The starting design was a 77-residue minibinder set against an ECF-subfamily RNA polymerase sigma-70 factor from Cytophagales, possibly a single domain of it. All structures and outcomes described here were computed, not measured.

Target sequence: MYQASISLSTHYFYYQIDTVFFQTRQIFTNLTSLATAFVFSSSYHRTQEEIRAEYEIVQKAQQNPQFFAPLYEKYYEAIFIYINRRVDDEEITADMTAQVFYKCLKSLPKYNFQGVPFSAWLFKITINEINQFFKQQQNRQRVVSLKEKHINILFEEIQHHDIKDKYELVTQLLENLEPEEVQFLELRFFEDRSFKEIGFLLGLTEVNAKVKTYRILGKLKAHAEELLKR

Starting binder sequence: MLKKYKKLFKNISLDDPILQLLLIVARSGNPERFKHALKALEKEFPEYDDDLRRIYDFADENPEDFAKDQAKYFEEE

Predicted starting complex, target first:
Amino acid sequence: MYQASISLSTHYFYYQIDTVFFQTRQIFTNLTSLATAFVFSSSYHRTQEEIRAEYEIVQKAQQNPQFFAPLYEKYYEAIFIYINRRVDDEEITADMTAQVFYKCLKSLPKYNFQGVPFSAWLFKITINEINQFFKQQQNRQRVVSLKEKHINILFEEIQHHDIKDKYELVTQLLENLEPEEVQFLELRFFEDRSFKEIGFLLGLTEVNAKVKTYRILGKLKAHAEELLKR
Amino acid sequence: MLKKYKKLFKNISLDDPILQLLLIVARSGNPERFKHALKALEKEFPEYDDDLRRIYDFADENPEDFAKDQAKYFEEE
Repeated sequence: MYQASISLSTHYFYYQIDTVFFQTRQIFTNLTSLATAFVFSSSYHRTQEEIRAEYEIVQKAQQNPQFFAPLYEKYYEAIFIYINRRVDDEEITADMTAQVFYKCLKSLPKYNFQGVPFSAWLFKITINEINQFFKQQQNRQRVVSLKEKHINILFEEIQHHDIKDKYELVTQLLENLEPEEVQFLELRFFEDRSFKEIGFLLGLTEVNAKVKTYRILGKLKAHAEELLKR
Repeated sequence: MLKKYKKLFKNISLDDPILQLLLIVARSGNPERFKHALKALEKEFPEYDDDLRRIYDFADENPEDFAKDQAKYFEEE
């Protein structure tokens, strides 16, 4: 047992995290549109209509790239956040995000439907850009930095207890995961990707993506129980 | 509109994904995203540095006008 006293800076950090999560929850609560809330709560898998509608926009953009503008607006922030979790310099993150969209436009004329939503293909470009960035740095991907929003998401998936130090718990749990293992959790729970999409992104079958994702989640749950059994 | 911008990019063709991205980003009206798009393209295409610098300076000084001119261009097509 080595849990020393919580420092003043640690206490302030937990306060900031709780404040952000509370404000985010309040915003969703104040948005009383049941259709909007239902869409967000059921967005684990994109509908076939959504996939088809987006593909029609992509086909127009293959003929005239300016039709890509709605997809650029739709995905910019999601791609930025995904990169930023691995690159903690916002200037570099913004540069890499622009590079992703450039490569997307460059490759768009050759794009054909891959059995997954277009956004999965866009995220594959993003993953490749991240891999290239770390290769040029002569570094392996080391740590995926989660922010307050994502800590709360993982807490919900672990089947939480009433825990005062949830940030500390989640941080300890993630330190025992390789970056590749964290990637499965991100794609599944932060980006709401189906296991078919995760398989496409990571070069796995749908079944293997599912099995690996649940194994990693199971490791988190078992470790959390071990840390909490007292 | 196209004639107005021809002075800004002498070596970049209109079909190039470089210009297409810059036009899409300019239409969004977000100067920080435009700055980063230019920076990424300068890294890839140093031979276009003068063109990209002139486009940056023009858009940085006239972000709303640049976006309006781009929208008018699409409407004429």

The binder lay across a helical face of the target, mainly through its second and third helices. On helix 2, Pro17 and Leu21 met target Tyr102 and Leu105, Gln20 hydrogen-bonded to target Gln66, and Ile24 rested among target Gln66, Phe68, Ala69, Tyr72 and Leu105. On helix 3, Arg33 formed a salt bridge with target Glu73, and Lys39 paired with target Glu91 and Asp95.

## Step 1: Ala37Tyr

After Ala37Tyr, the binder was predicted to bind more loosely. The helix 3 alanine had only grazed target Ala98, whereas tyrosine reached Tyr72, Tyr76 and Ala98 and hydrogen-bonded to Tyr72. However, the binder moved and its Arg33 lost the salt bridge to target Glu73, suggesting that the ring fitted only at its neighbours' expense.

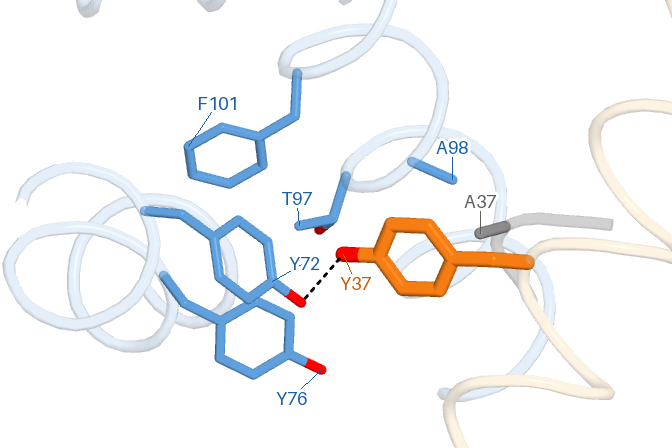
Ala37Tyr near target Tyr72, Tyr76 and Ala98, with the old side chain gray, the new one orange and target residues blue. Only one of the repeated predictions is pictured each time, with dashes for its possible hydrogen bonds; only those that persist from model to model count as bonds in the text.

## Step 2: Phe9Tyr

The Phe9Tyr variant was predicted to be an improved binder and became the current lead. Neither residue at this loop position made lasting contact with the target, and binder Ile18 lost its contact with target Tyr102. The contacts did not explain the gain.

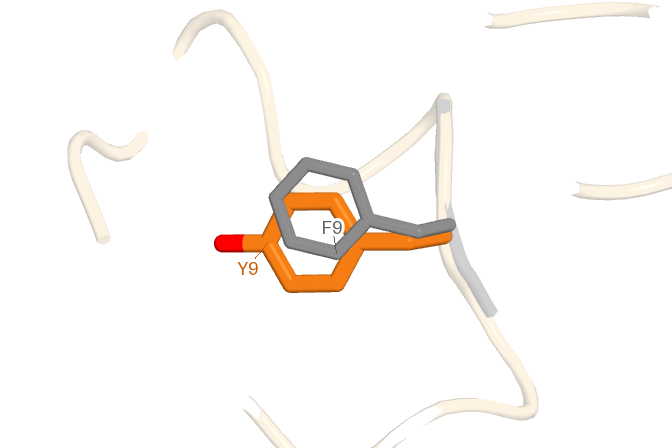
Phe9Tyr, with the old binder overlaid on the new pose and no target residue close enough to draw.

## Step 3: Ile24Met

Compared with the current lead, Ile24Met was predicted to reduce affinity greatly. Methionine retained target Phe68, Tyr72 and Leu105 but lost Gln66 and Ala69. The binder shifted, and its Gln20 stopped hydrogen-bonding to target Gln66. Branched isoleucine probably filled this hydrophobic site better than a flexible, unbranched chain.

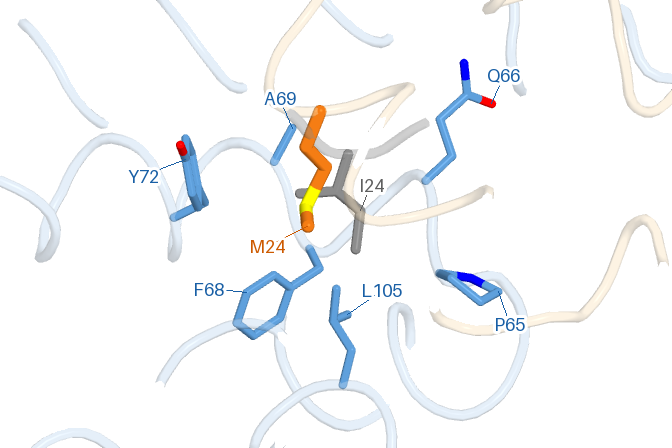
Ile24Met among target Gln66, Phe68, Ala69, Tyr72 and Leu105.

## Step 4: Arg33Leu

After Arg33Leu, modelled binding was far weaker. Arginine had paired with target Glu73 and lain against Tyr76; with leucine, the binder could not be placed reliably. A shorter, nonpolar side chain may have been ill suited to these polar neighbours.

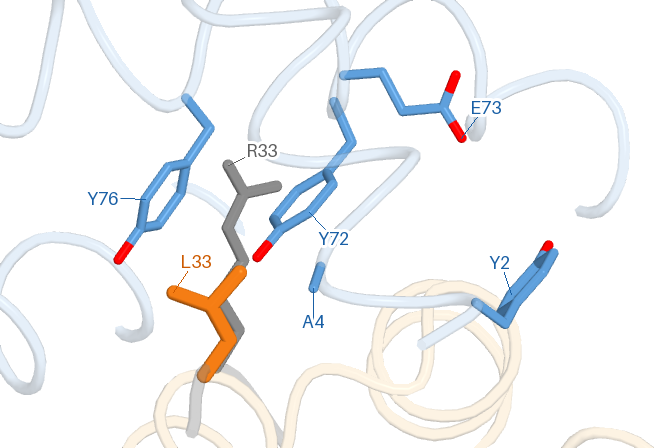
Arg33Leu near target Tyr72, Glu73 and Tyr76.

## Step 5: Gly29Asn

The Gly29Asn variant was predicted to be an equivalent binder and was not retained. Neither residue in this loop engaged the target consistently, and a new contact between binder Phe74 and target Phe67 brought no evident benefit.

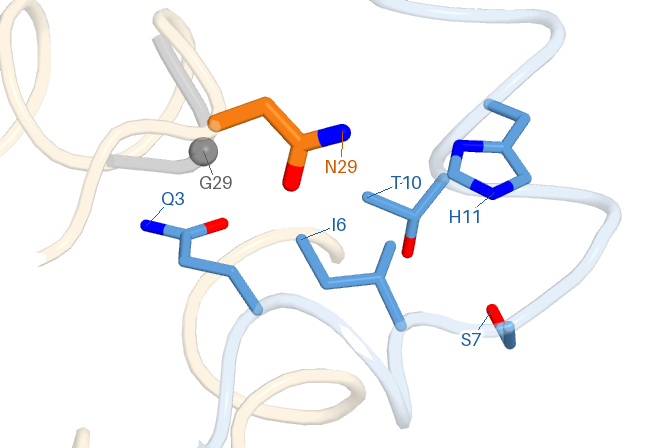
Gly29Asn near target Ile6, Ser7, Thr10 and His11.

## Step 6: Arg33Glu

Relative to the current lead, Arg33Glu was predicted to reduce affinity. Glutamate kept the contact with target Tyr76 and hydrogen-bonded to Tyr72, but could not form the salt bridge with the similarly charged Glu73. Its polar bonding may explain why it cost less than leucine.

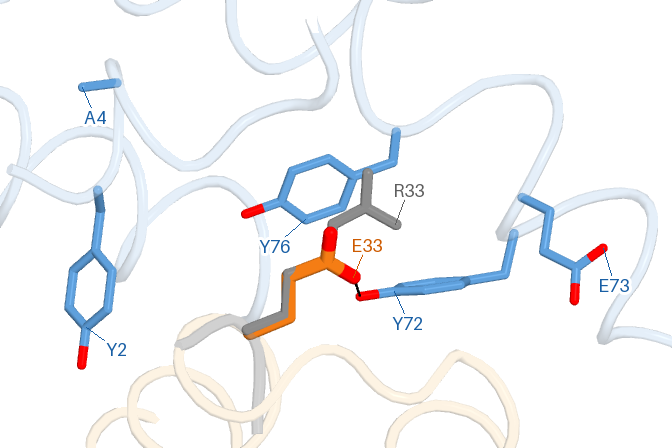
Arg33Glu near target Tyr72, Glu73 and Tyr76.

## Step 7: Glu75Asp

After Glu75Asp, the binder was expected to bind as before, and the lead was unchanged. This helix 5 substitution conserved the charge, and neither side chain held a target contact. Binder His36 gained a hydrogen bond to target Glu91 without apparent effect.

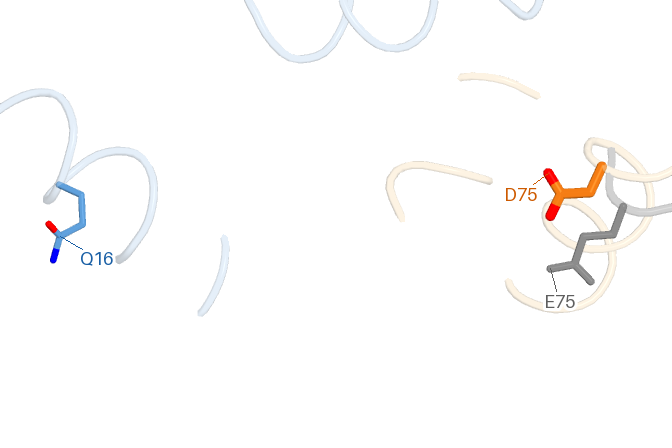
Glu75Asp with target Gln16.

## Step 8: Ser28Pro

The Ser28Pro variant was predicted to be a severely impaired binder. Serine had brushed target Tyr72 and Glu73, and proline lost even that. The binder moved, separating its Gln20 from the hydrogen bonds with target Gln66 and its Pro17 from target Tyr102. Proline, which lacks a backbone amide hydrogen, may have distorted the end of helix 2.

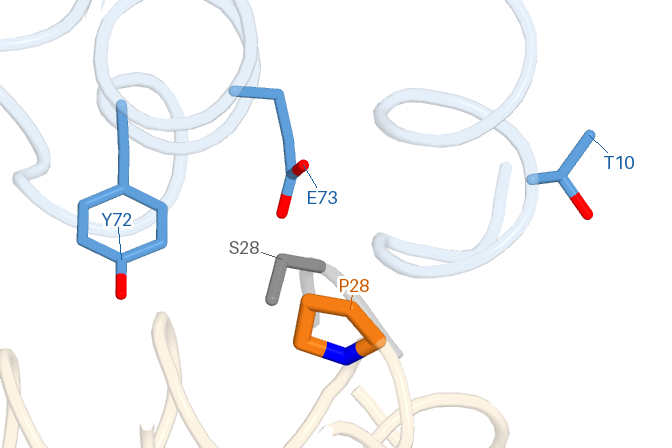
Ser28Pro near target Thr10, Tyr72 and Glu73.

## Step 9: Leu21Met

Against the current lead, Leu21Met was predicted to lower affinity. Methionine kept leucine's contacts with target Phe101, Tyr102 and Leu105 and added Ala98. Yet the binder shifted, and its Pro17 came away from target Tyr102, Leu105 and Lys106. The longer side chain seemed to extend its own reach by displacing that end of helix 2.

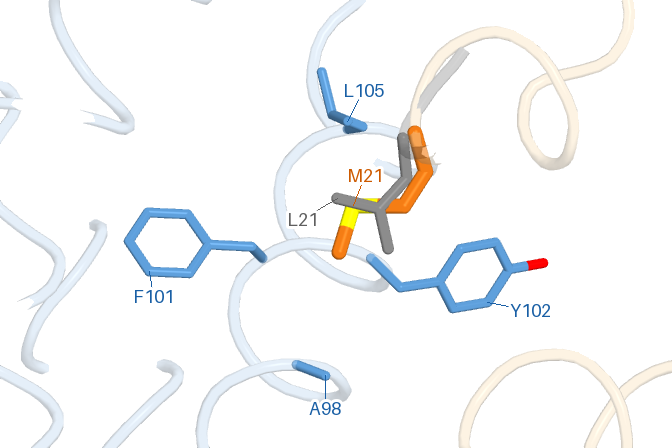
Leu21Met against target Ala98, Phe101, Tyr102 and Leu105.

## Step 10: Pro17Leu

After Pro17Leu, predicted binding was much looser. Proline had nestled against target Tyr102, Leu105 and Lys106, while the leucine variant gave no dependable binding arrangement. Hydrophobicity alone appeared insufficient, perhaps because the site needed proline's compact shape or rigid backbone.

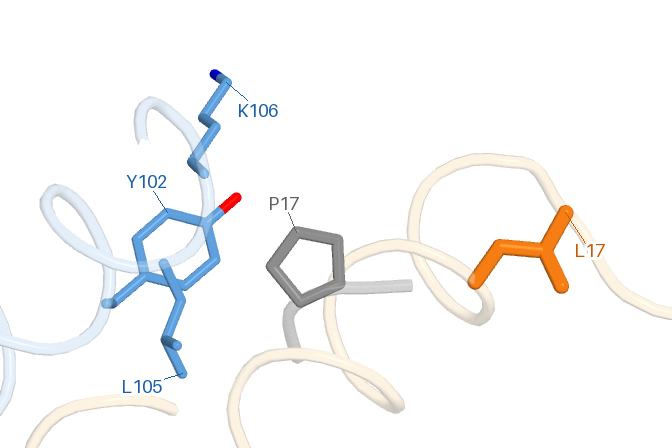
Pro17Leu overlaid on the earlier design's pose, beside target Tyr102, Leu105 and Lys106.

## Step 11: Arg33Val

The Arg33Val variant was modelled as a greatly impaired binder. As with leucine, the binder's position became uncertain. Valine could not reproduce arginine's salt bridge to target Glu73, and the substitutions here together suggested a preference for a long, polar side chain, ideally a positive one.

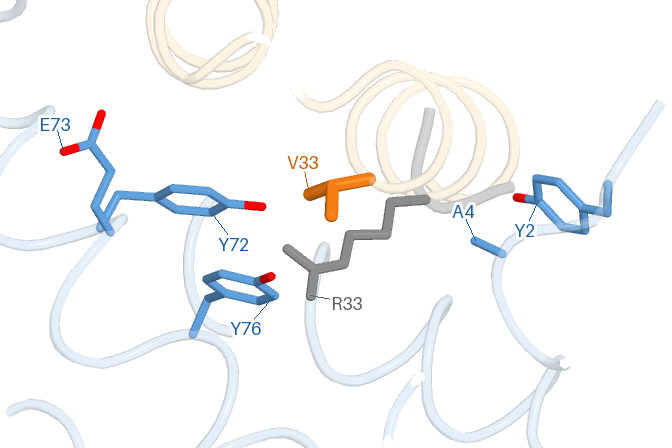
Arg33Val near target Tyr72, Glu73 and Tyr76.

## Step 12: Leu23Phe

Compared with the current lead, Leu23Phe was predicted to preserve affinity, and it was not adopted. Leucine on helix 2 had rested against target Gln66; phenylalanine only skimmed it, and the binder moved. This contact probably contributed little.

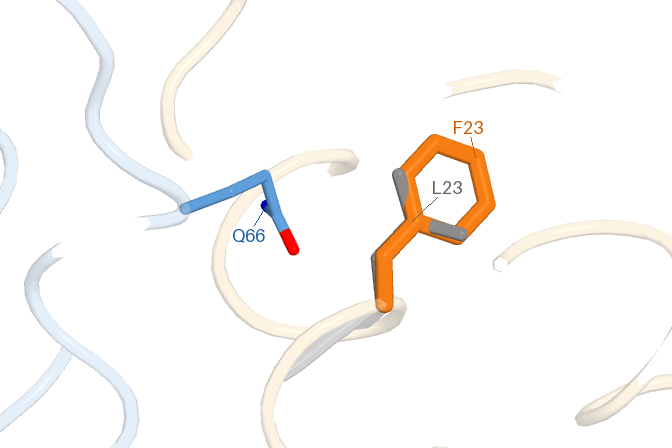
Leu23Phe beside target Gln66.

## Step 13: Ala40Ser

After Ala40Ser, the binder was predicted to bind more tightly, and this variant became the current lead. The helix 3 alanine had touched target Asp95 and hydrogen-bonded through its backbone to Gln99. Serine stayed against Asp95 and hydrogen-bonded to its side chain and backbone, as well as to Gln99. Binder Lys43 took over the Asp95 salt bridge from Lys39, and binder His36 lost its hydrogen bond there. A small hydroxyl group probably suited this polar patch by adding bonds with little extra bulk.

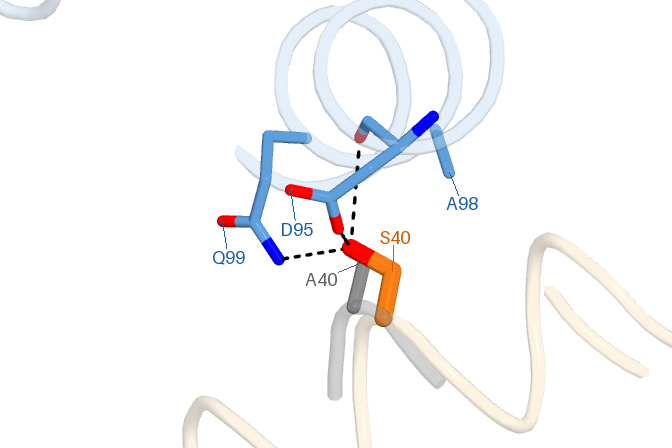
Ala40Ser beside target Asp95, Ala98 and Gln99.

## Step 14: Pro17Ser

The Pro17Ser variant was predicted to be a much poorer binder. Serine still touched target Tyr102 and Lys106 but no longer reached Leu105. Since both a small polar residue and a larger nonpolar one fared badly, the proline ring itself seemed to matter.

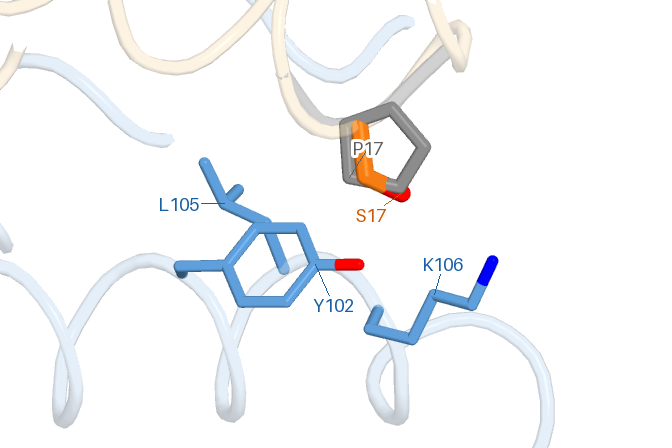
Pro17Ser beside target Tyr102, Leu105 and Lys106.

## Step 15: Gln20Ile

Relative to the current lead, Gln20Ile was predicted to reduce affinity sharply. Isoleucine kept target Pro65 and gained Leu105, but the hydrogen bonds to Gln66 disappeared. Binder Leu21 also lost target Phe101, and binder Ile24 lost target Gln66. Glutamine's polar bonds had probably helped seat helix 2.

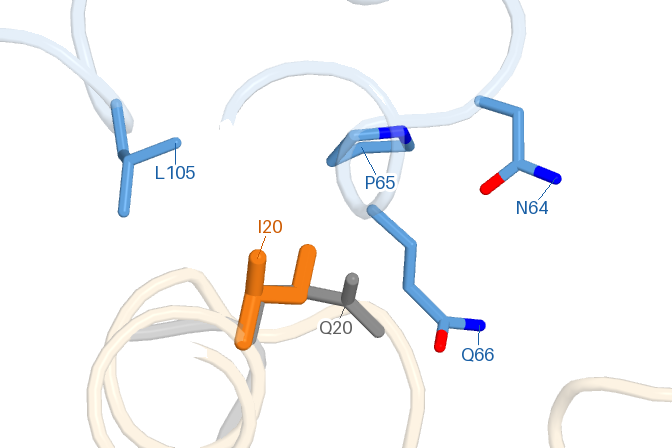
Gln20Ile near target Pro65, Gln66 and Leu105.

## Step 16: Asp50Glu

After Asp50Glu, predicted binding was essentially unchanged, and the lead stood. Both acidic residues at this helix 4 position lay away from the target.

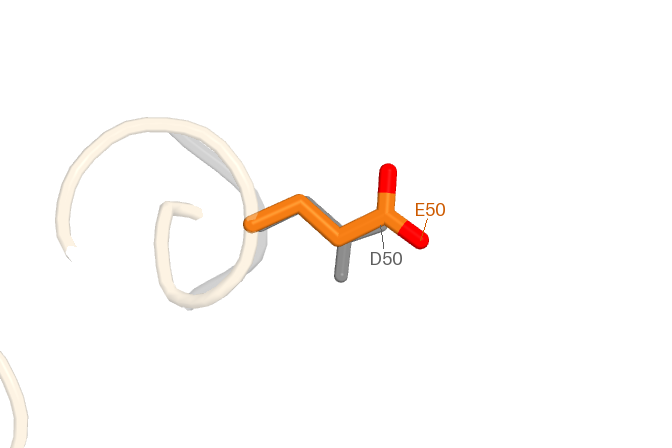
Asp50Glu, with the old binder overlaid on the new pose and no target residue within drawing range.

## Step 17: Ile24Glu

The Ile24Glu variant was predicted to be a severely impaired binder. Isoleucine had fitted against target Phe68, Ala69, Tyr72 and Leu105; with glutamate, no trustworthy placement emerged. Burying a charge there was probably costly, and glutamate, like methionine, lacked isoleucine's branched shape.

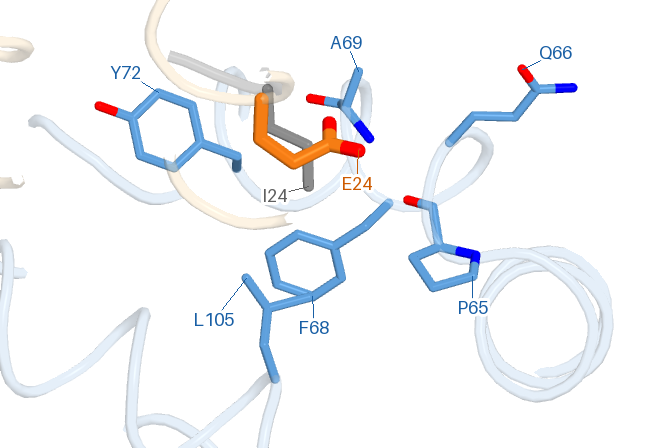
Ile24Glu among target Gln66, Phe68, Ala69, Tyr72 and Leu105.

## Step 18: Asp69Tyr

Against the current lead, Asp69Tyr was predicted to preserve affinity, and it was not kept. Exchanging a charge for an aromatic ring on helix 5 made little difference, presumably because neither residue engaged the target.

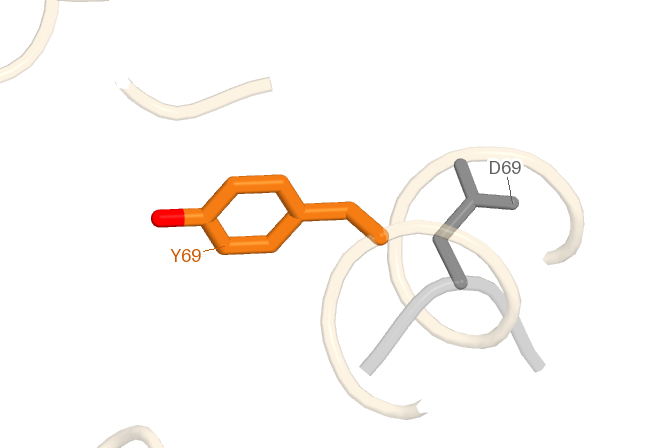
Asp69Tyr, with no target residue near enough to show.

## Final design and the target's preferences

The best design was Phe9Tyr+Ala40Ser. It was predicted to bind far better than the start, and its interface was modelled with confidence.

Final binder sequence: MLKKYKKLYKNISLDDPILQLLLIVARSGNPERFKHALKSLEKEFPEYDDDLRRIYDFADENPEDFAKDQAKYFEEE

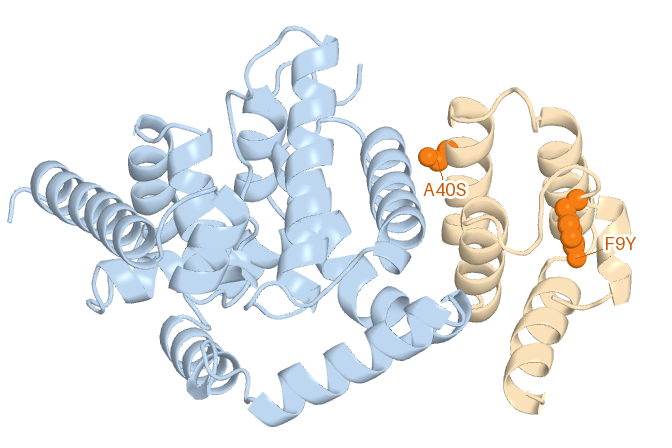
The final complex, with the target pale blue, the binder pale orange and side chains that differ from the start shown as orange spheres.

The predictions favored a closely fitted helix 2: rigid Pro17 against target Tyr102, Leu105 and Lys106; Leu21 against target Phe101, Tyr102 and Leu105; branched Ile24 against target Phe68, Ala69 and Tyr72; and Gln20 hydrogen-bonding to target Gln66. On helix 3, they favored a small hydrogen-bonding residue at position 40, facing target Asp95 and Gln99. Arginine was preferred at position 33, although in the final model it kept only its contact with target Tyr76. Binder Tyr9 helped for reasons the contacts did not reveal.

The predictions disfavored methionine at binder positions 21 and 24, an acid at 24 or 33, aliphatic replacements at 20 or 33, proline at 28, tyrosine at 37 and either replacement tried for Pro17. Extra contacts at one position did not pay when the binder shifted and lost established ones.